# A nanobody against a bacterial SGNH esterase domain

A tryptophan on a helix near the target's C terminus marks this site, among leucines, isoleucines and a short stretch bearing a pair of phenylalanines. The target is a bacterial SGNH hydrolase-type esterase domain-containing protein, and the binder is a nanobody, numbered sequentially along its chain. All structures here are modeled, so every effect on binding is a prediction, not a measurement.

Target: MLYNGRGINDIGKGVTPENIVDNLYKIVKELKEHNIKPFIFSILYLSEKFDSWEKNNKSVKIVNEKIRNMCEKNSIQYIELNKVFSNNGKLRNEYCNDDGVHLNGMGYKKWSEKILPIIENEIYE

Starting nanobody: QVQLVETGGGLVQAGGSLRLSCAASGNTSSILLTGWFRQAPGKQRELVAAITSEGVIIYADSVKGRFTISRDNTKGSVYLQMNSLKPEDTAVYYCAALTERSPFVPAPYWGRGTQVTVSS

A model of the two together, with the target as the first chain:
């Protein structure tokens, strides 16, 4: 599940952007220690079909900016999915289920097309 | 942690068929996508085919119509049926799984690879 709603749940529960980023950094550090090259997806915006989409998407934007900055500081590949999946700061409706959160089949196909070249070019030594 | 083991490689004449298997063990419930990649001597690794946990399938143009990827949901194994093989299909074939270590941090895992050699 690319986007199983866990990150959105944290934002909805009032977990701070700093805590989210700190947790991601710890996971990235662990992966590096085990010689796994990490990369991080941006959090997808919610569709307008989701109640409270506007408030949550403001928080998503803030968290994504902090994740991107952490990735830049630590030479971690950051994958900006919202350029593909979103329009006007909202998840495009053709890519999500009726809940406005989870990707549908078309969304997963598009996701696969963006992610597979990244995996293809990865080299473990 | 996920471990992947490829089997089914070997030597085959052009026009022949092989079936590759990728067996996954460990935290397999975290797998978002499993794919077959290949690398021929002197060439870059390239995607062959992939299947997502939701059943979405992608093929490289060079293998469409000849190769079929599938998954046995009972065993969790992923297969690559390779028909109408050509000498240019000769490569080491790798199984790779993209897992979700946490909601936004994927972790790729690779098998050791299996050699496929297609003789003319």
């Amino acid at each position: 599940m690319l986007y199983n709603g866990r990150g959105i749940n944290d934002i909805g529960k009032g977990v701070t952007p700093e805590n989210i980023v700190d947790n991601l950094y710890k996971i990235v550090k662990e992966l590096k220690e085990h010689n796994i090259k990490p990369f991080i997806f941006s959090i997808l915006y919610l569709s307008e079909k989701f109640d409270s989409w506007e408030k949550n998407n403001k928080s998503v934007k803030i968290v994504n900016e902090k994740i991107r900055n952490m990735c830049e500081k630590n030479s971690i590949q950051y994958i900006e999915l919202n350029k593909v999946f979103s329009n006007n700061g909202k998840l495009r409706n053709e890519y999500c289920n009726d809940d406005g959160v989870h990707l549908n089949g078309m969304g997963y196909k598009k996701w696969s097309e963006k992610i597979l070249p990244i995996i293809e070019n990865e080299i473990y030594e | 942690q996920v471990q992947l083991v490829e089997t089914g490689g070997g030597l085959v004449q052009a026009g022949g068929s092989l079936r590759l298997s990728c067996a996954a063990s460990g935290n397999t419930s975290s797998i978002l996508l499993t794919g077959w990649f290949r690398q021929a001597p002197g060439k870059q690794r390239e995607l062959v085919a992939a299947i997502t946990s939701e059943g979405v399938i992608i093929y490289a143009d060079s293998v469409k119509g000849r190769f079929t990827i599938s998954r046995d949901n009972t065993k969790g194994s992923v297969y690559l049926q390779m028909n109408s093989l050509k000498p240019e299909d000769t490569a080491v074939y790798y199984c790779a799984a993209l897992t979700e270590r946490s909601p936004f941090v994927p972790a790729p895992y690779w098998g050791r690879g299996t050699q496929v050699t297609v003789s003319s």

That tryptophan is the target's W111. Each trial makes substitutions in the nanobody, starting from the best design so far, and is judged against that design.

## CDR3 along F39 and F41, with CDR2 nearby

The first trial pairs V56Q, replacing a CDR2 valine against target K109, with P108F, replacing a CDR3 proline against target F39 and E122. The variant is predicted to bind far worse. No reliable pose emerges, so neither substitution can be singled out.

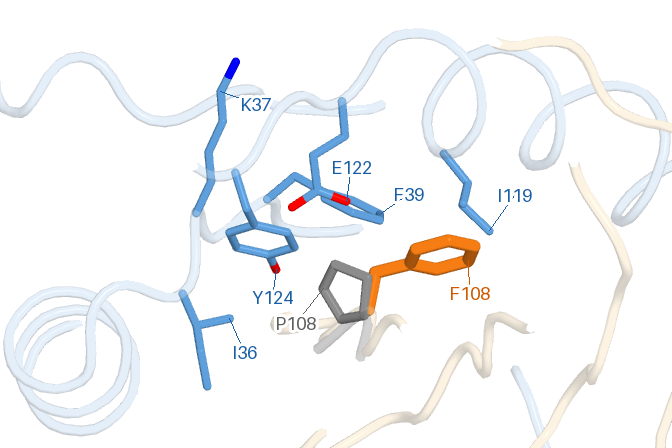
P108F, overlaid on the earlier pose near target F39, I119 and E122, with the old side chain gray, the new one orange and target residues blue. In every panel, a dashed line is a polar contact in that particular model; the description keeps to bonds found in a majority of the models.

P106A changes a CDR3 proline that rests on target F39 and F41. It is expected to help, and is carried forward. Alanine still touches F41 and forms a backbone-to-backbone hydrogen bond with F39, probably because it supplies the amide hydrogen that proline lacks.

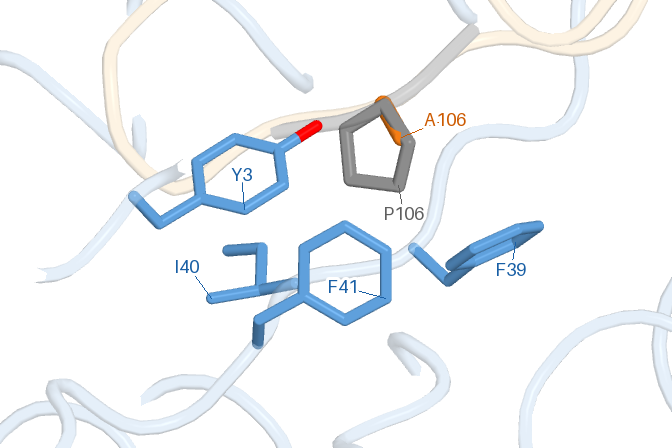
P106A beside target F39, I40 and F41.

P108M revisits the proline against target F39 and E122, and is predicted to bind more weakly. Methionine leaves both for I119, while framework R45 loses its hydrogen bond to target E122. The compact ring may seat this end of CDR3 better than larger side chains do.

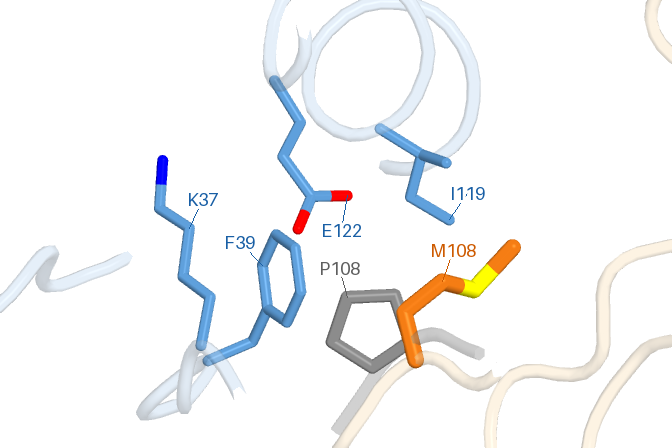
P108M among target F39, I119 and E122.

## The helix bearing Y108 and W111

E54L replaces a CDR2 glutamate lying on target Y108. Predicted binding is about the same. Leucine lies there too, suggesting that the charge matters little.

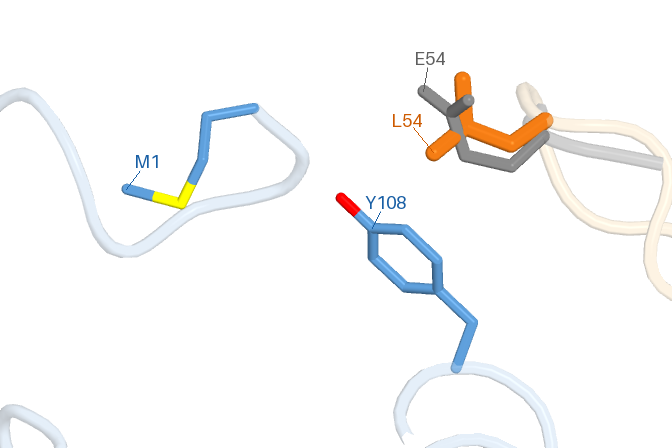
E54L beside target M1 and Y108.

T52I alters a CDR2 threonine that grazes target S112, while A106R alters the alanine bound to target F39 and F41. Together they are expected to hurt. Isoleucine settles against S112 and arginine keeps the backbone bond, but binder L32 loses target W111. Added bulk at either position may shift the fit.

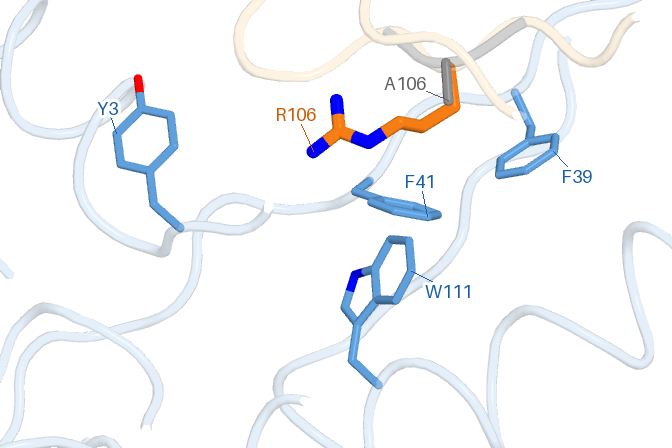
A106R near target F39, F41 and W111.

Next come L32F in CDR1, where leucine touches target L2 and W111, and Y109N in CDR3, where tyrosine touches target I36. The pair is predicted to bind much more weakly. Phenylalanine retains only W111, and asparagine finds no stable partner. Lost hydrophobic packing at either site could be responsible.

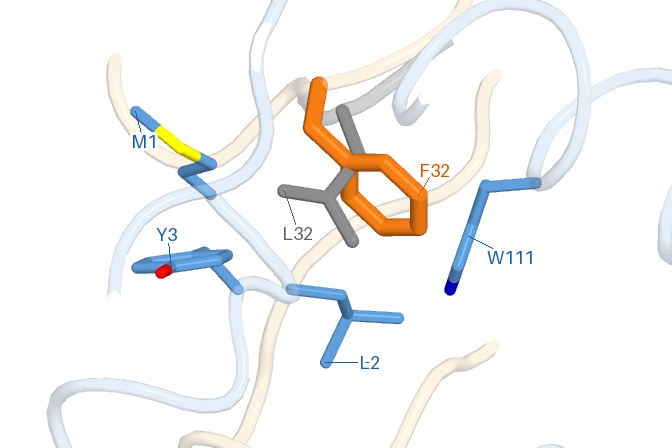
L32F near target L2, Y3 and W111.

## The hydrophobic face around L24, I27 and L31

A50F enlarges a CDR2 alanine against target L116, and R101A shortens a CDR3 arginine against target L31. The combination is predicted to bind worse. Phenylalanine stays on L116, alanine only brushes I27 and L31, and binder V105 loses I27. Crowding at the first site or thinner packing at the second could explain it.

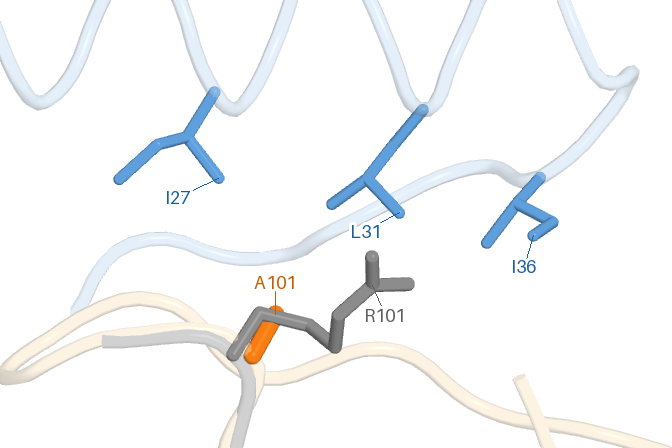
R101A near target I27, L31 and I36.

F104P replaces a CDR3 phenylalanine that touches target Y3, G7, L24 and I43 and bonds, backbone to backbone, with F41. The variant is predicted to bind more tightly and becomes the best design so far. Proline keeps that bond and lies against L24, F41 and I43. Its ring may hold the loop in a suitable shape while still offering a nonpolar surface.

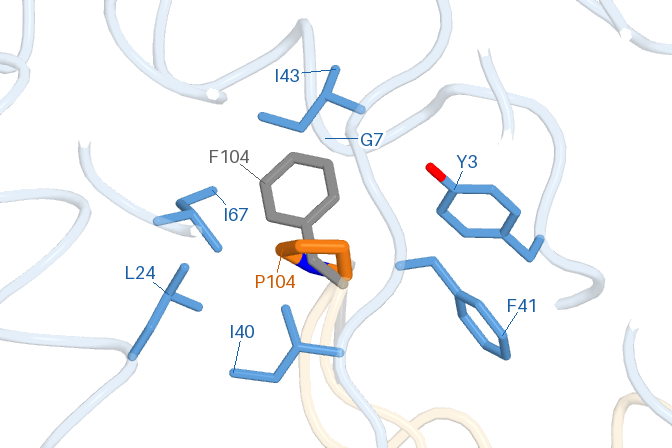
F104P among target L24, I40, F41 and I43.

V105L lengthens the neighboring CDR3 valine, which meets target L24, I27, V28 and I40. Little change in binding is expected. Leucine trades V28 for P38, so this patch seems to accept either aliphatic side chain.

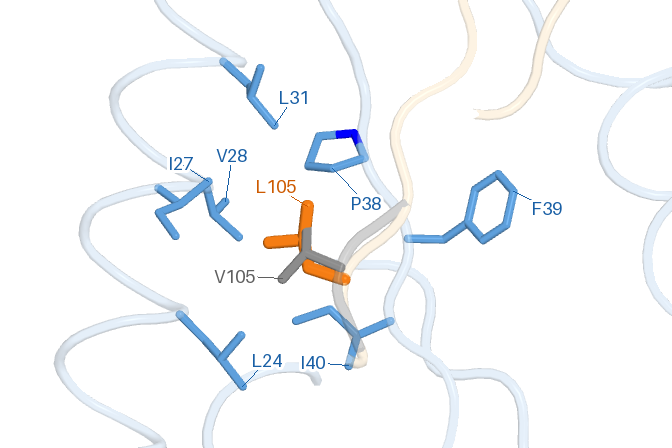
V105L among target L24, I27, V28, P38 and I40.

## Around K109, S112 and L116

L33K changes a CDR1 leucine against target W111 and L116, alongside T52L at the threonine grazing target S112. These are expected to hurt badly. The model yields no dependable pose. Burying lysine's charge against nonpolar residues is a plausible cause, though the leucine may contribute.

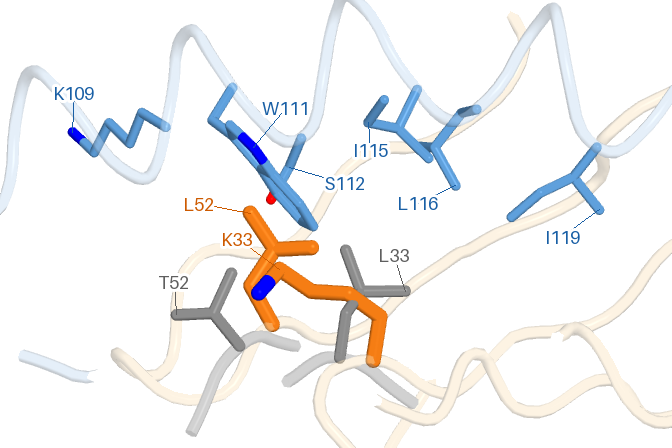
L33K and T52L near target W111, S112 and L116.

V56W enlarges the valine on target Y108 and K109, and A107M enlarges a CDR3 alanine on target L31. Weaker binding is predicted. Tryptophan keeps the same partners and methionine also reaches I36 and P38, but binder R101, V105 and Y109 lose target L31, L24 and I36, respectively. The new bulk may displace existing packing.

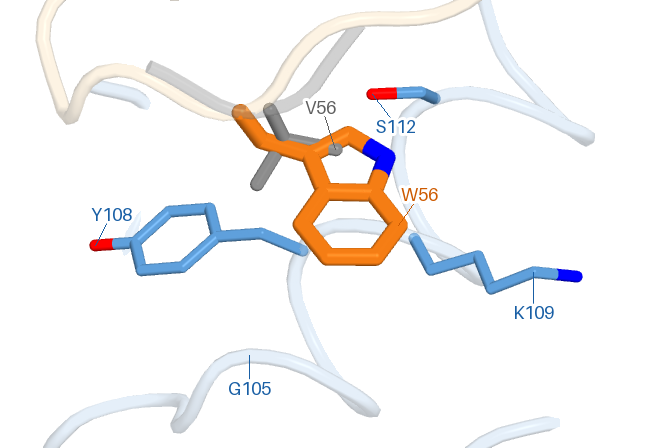
V56W beside target Y108 and K109.

I58N replaces a CDR2 isoleucine against target S112 and L116, while R101I replaces the arginine, which now touches target I27 and L31 and forms a salt bridge with E30. The pair is predicted to bind better, and both are kept. Asparagine hydrogen-bonds to K109 and S112 while retaining L116, and binder I57 gains a backbone bond to K109. The new isoleucine keeps only L31. The polar bonds may outweigh the lost salt bridge, but neither substitution is tested alone.

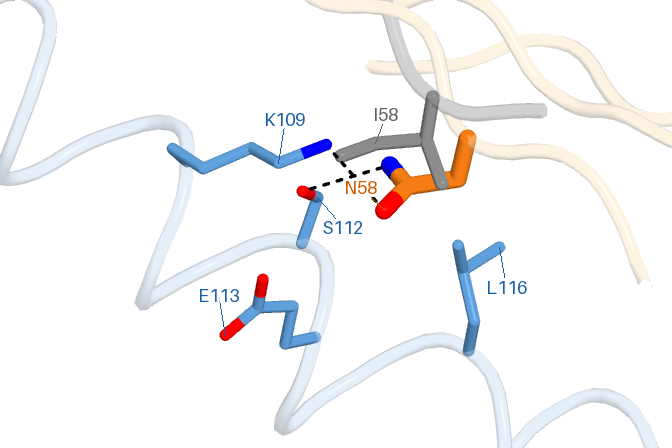
I58N among target K109, S112 and L116.

T52N changes the threonine, here in faint contact with target W111 and S112. Predicted binding holds level. Asparagine bonds to S112 and the Y108 backbone, but binder I57 and N58 lose their bonds to target K109, so gains and losses may cancel.

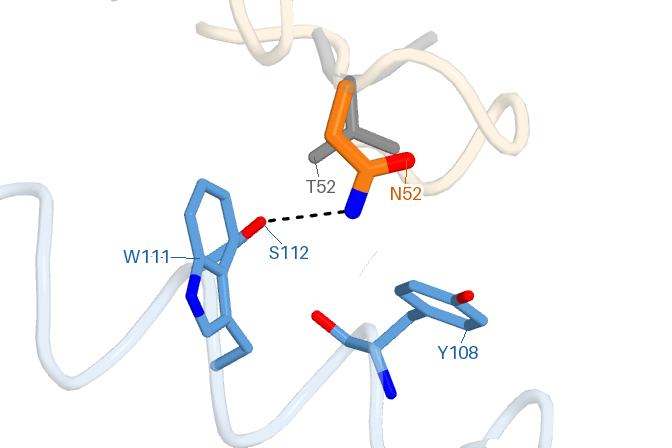
T52N near target Y108, W111 and S112.

## The middle of CDR3

P104G removes the ring against target L24, I40 and F41, and A106I enlarges the alanine beside target F39 and F41. The variant is predicted to bind far more weakly. Both backbone bonds survive, but glycine offers no packing, and binder L98 leaves target F39 and W111 for I115. A looser loop, crowding by isoleucine, or both may be responsible.

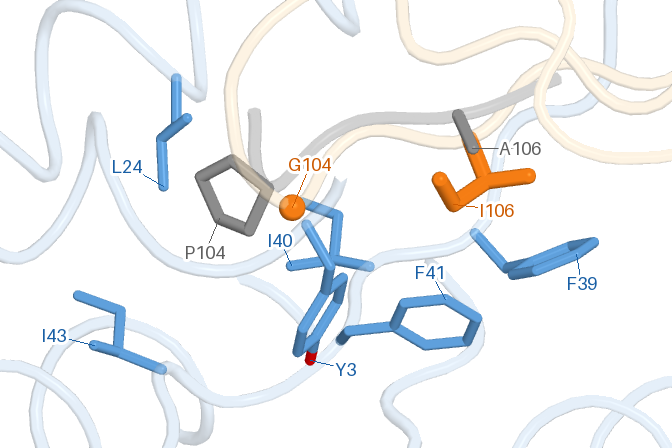
P104G and A106I near target L24, F39, I40 and F41.

I57L changes the CDR2 residue whose backbone bonds to target K109, and S102Y changes a CDR3 serine hydrogen-bonded to target R6. No clear difference in binding is predicted. Leucine keeps its bond, while tyrosine lies against R6, L24 and I27 and bonds to N23. Binder V105 loses I27, perhaps offsetting the gain.

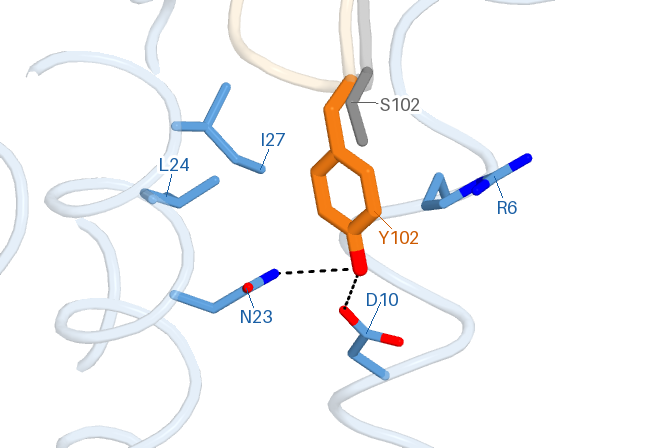
S102Y among target R6, N23, L24 and I27.

V105R replaces the valine against target I27, V28 and I40. It is expected to hurt severely. Arginine still reaches L24, I27 and I40, but this patch, which tolerates leucine, probably gives its charge no compensation for leaving water.

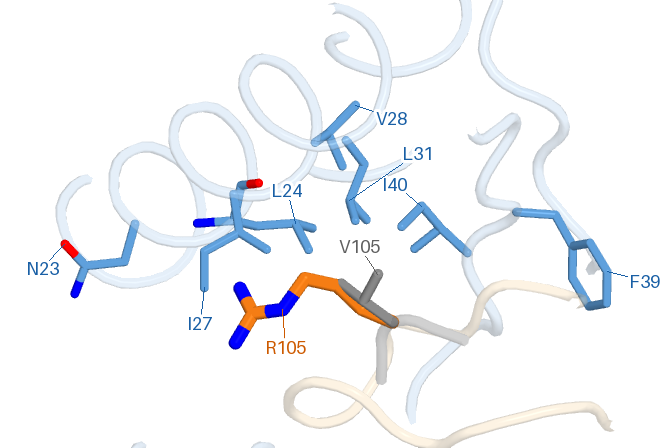
V105R among target L24, I27, V28 and I40.

## CDR2 beside Y108 and K109

E54W puts a large ring in place of the glutamate on target Y108. Predicted binding is essentially unchanged. Tryptophan adds contact with target W111, but binder I57 and N58 lose their bonds to K109. As with leucine, a more hydrophobic residue seems to buy nothing here.

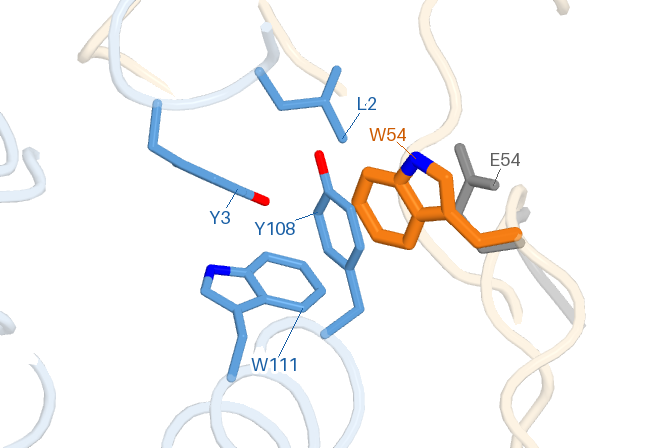
E54W near target Y108 and W111.

I57L is then tried alone, at the residue bonded through its backbone to target K109. It is expected to be neutral. The bond persists, as suits an interaction that needs no particular side chain, which suggests that S102Y was roughly neutral too.

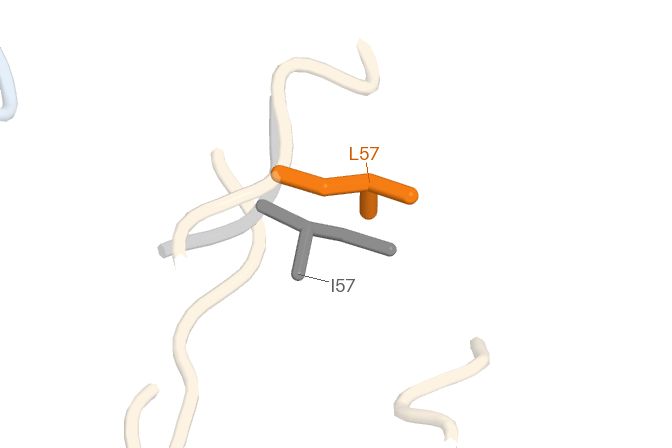
I57L, with no target residue close enough to draw.

## What the target wants

The best design overall carries I58N, R101I, F104P and P106A, and is predicted to bind far better than the starting nanobody, with a confidently modeled interface.

Final nanobody: QVQLVETGGGLVQAGGSLRLSCAASGNTSSILLTGWFRQAPGKQRELVAAITSEGVINYADSVKGRFTISRDNTKGSVYLQMNSLKPEDTAVYYCAALTEISPPVAAPYWGRGTQVTVSS

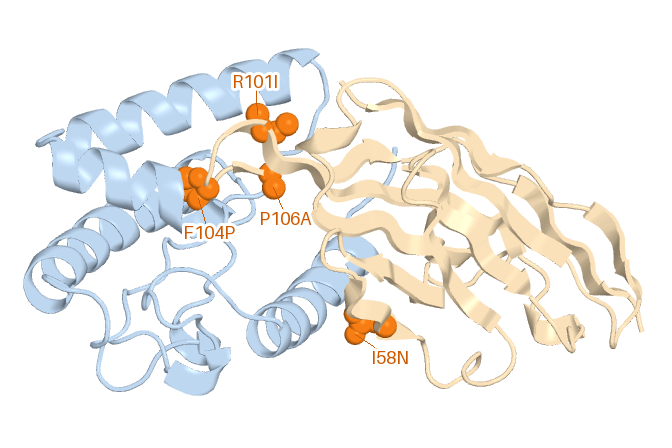
The final complex, with the target pale blue, the binder pale orange and the substituted side chains as orange spheres.

The predictions favor a compact CDR3 paired with the backbone of target F39 and F41. In the binder, that means proline at 104, valine or leucine at 105, alanine at 106 and proline at 108. They also favor retaining nonpolar cover: binder L32, L33 and L98 on target W111, binder L33, L47 and A50 on target L116, and binder Y109 on target I36. Asparagine at binder 58 suits the polar K109 and S112, though it is supported only together with isoleucine at 101. Binder positions 54, 57 and 102 appear tolerant.

The predictions argue most directly against arginine at 105, methionine at 108 and proline at 106. Paired substitutions also caution against charge at 33, glycine at 104 and extra bulk at 50, 56, 106 or 107. Added contacts seem worth little when they displace those already in place.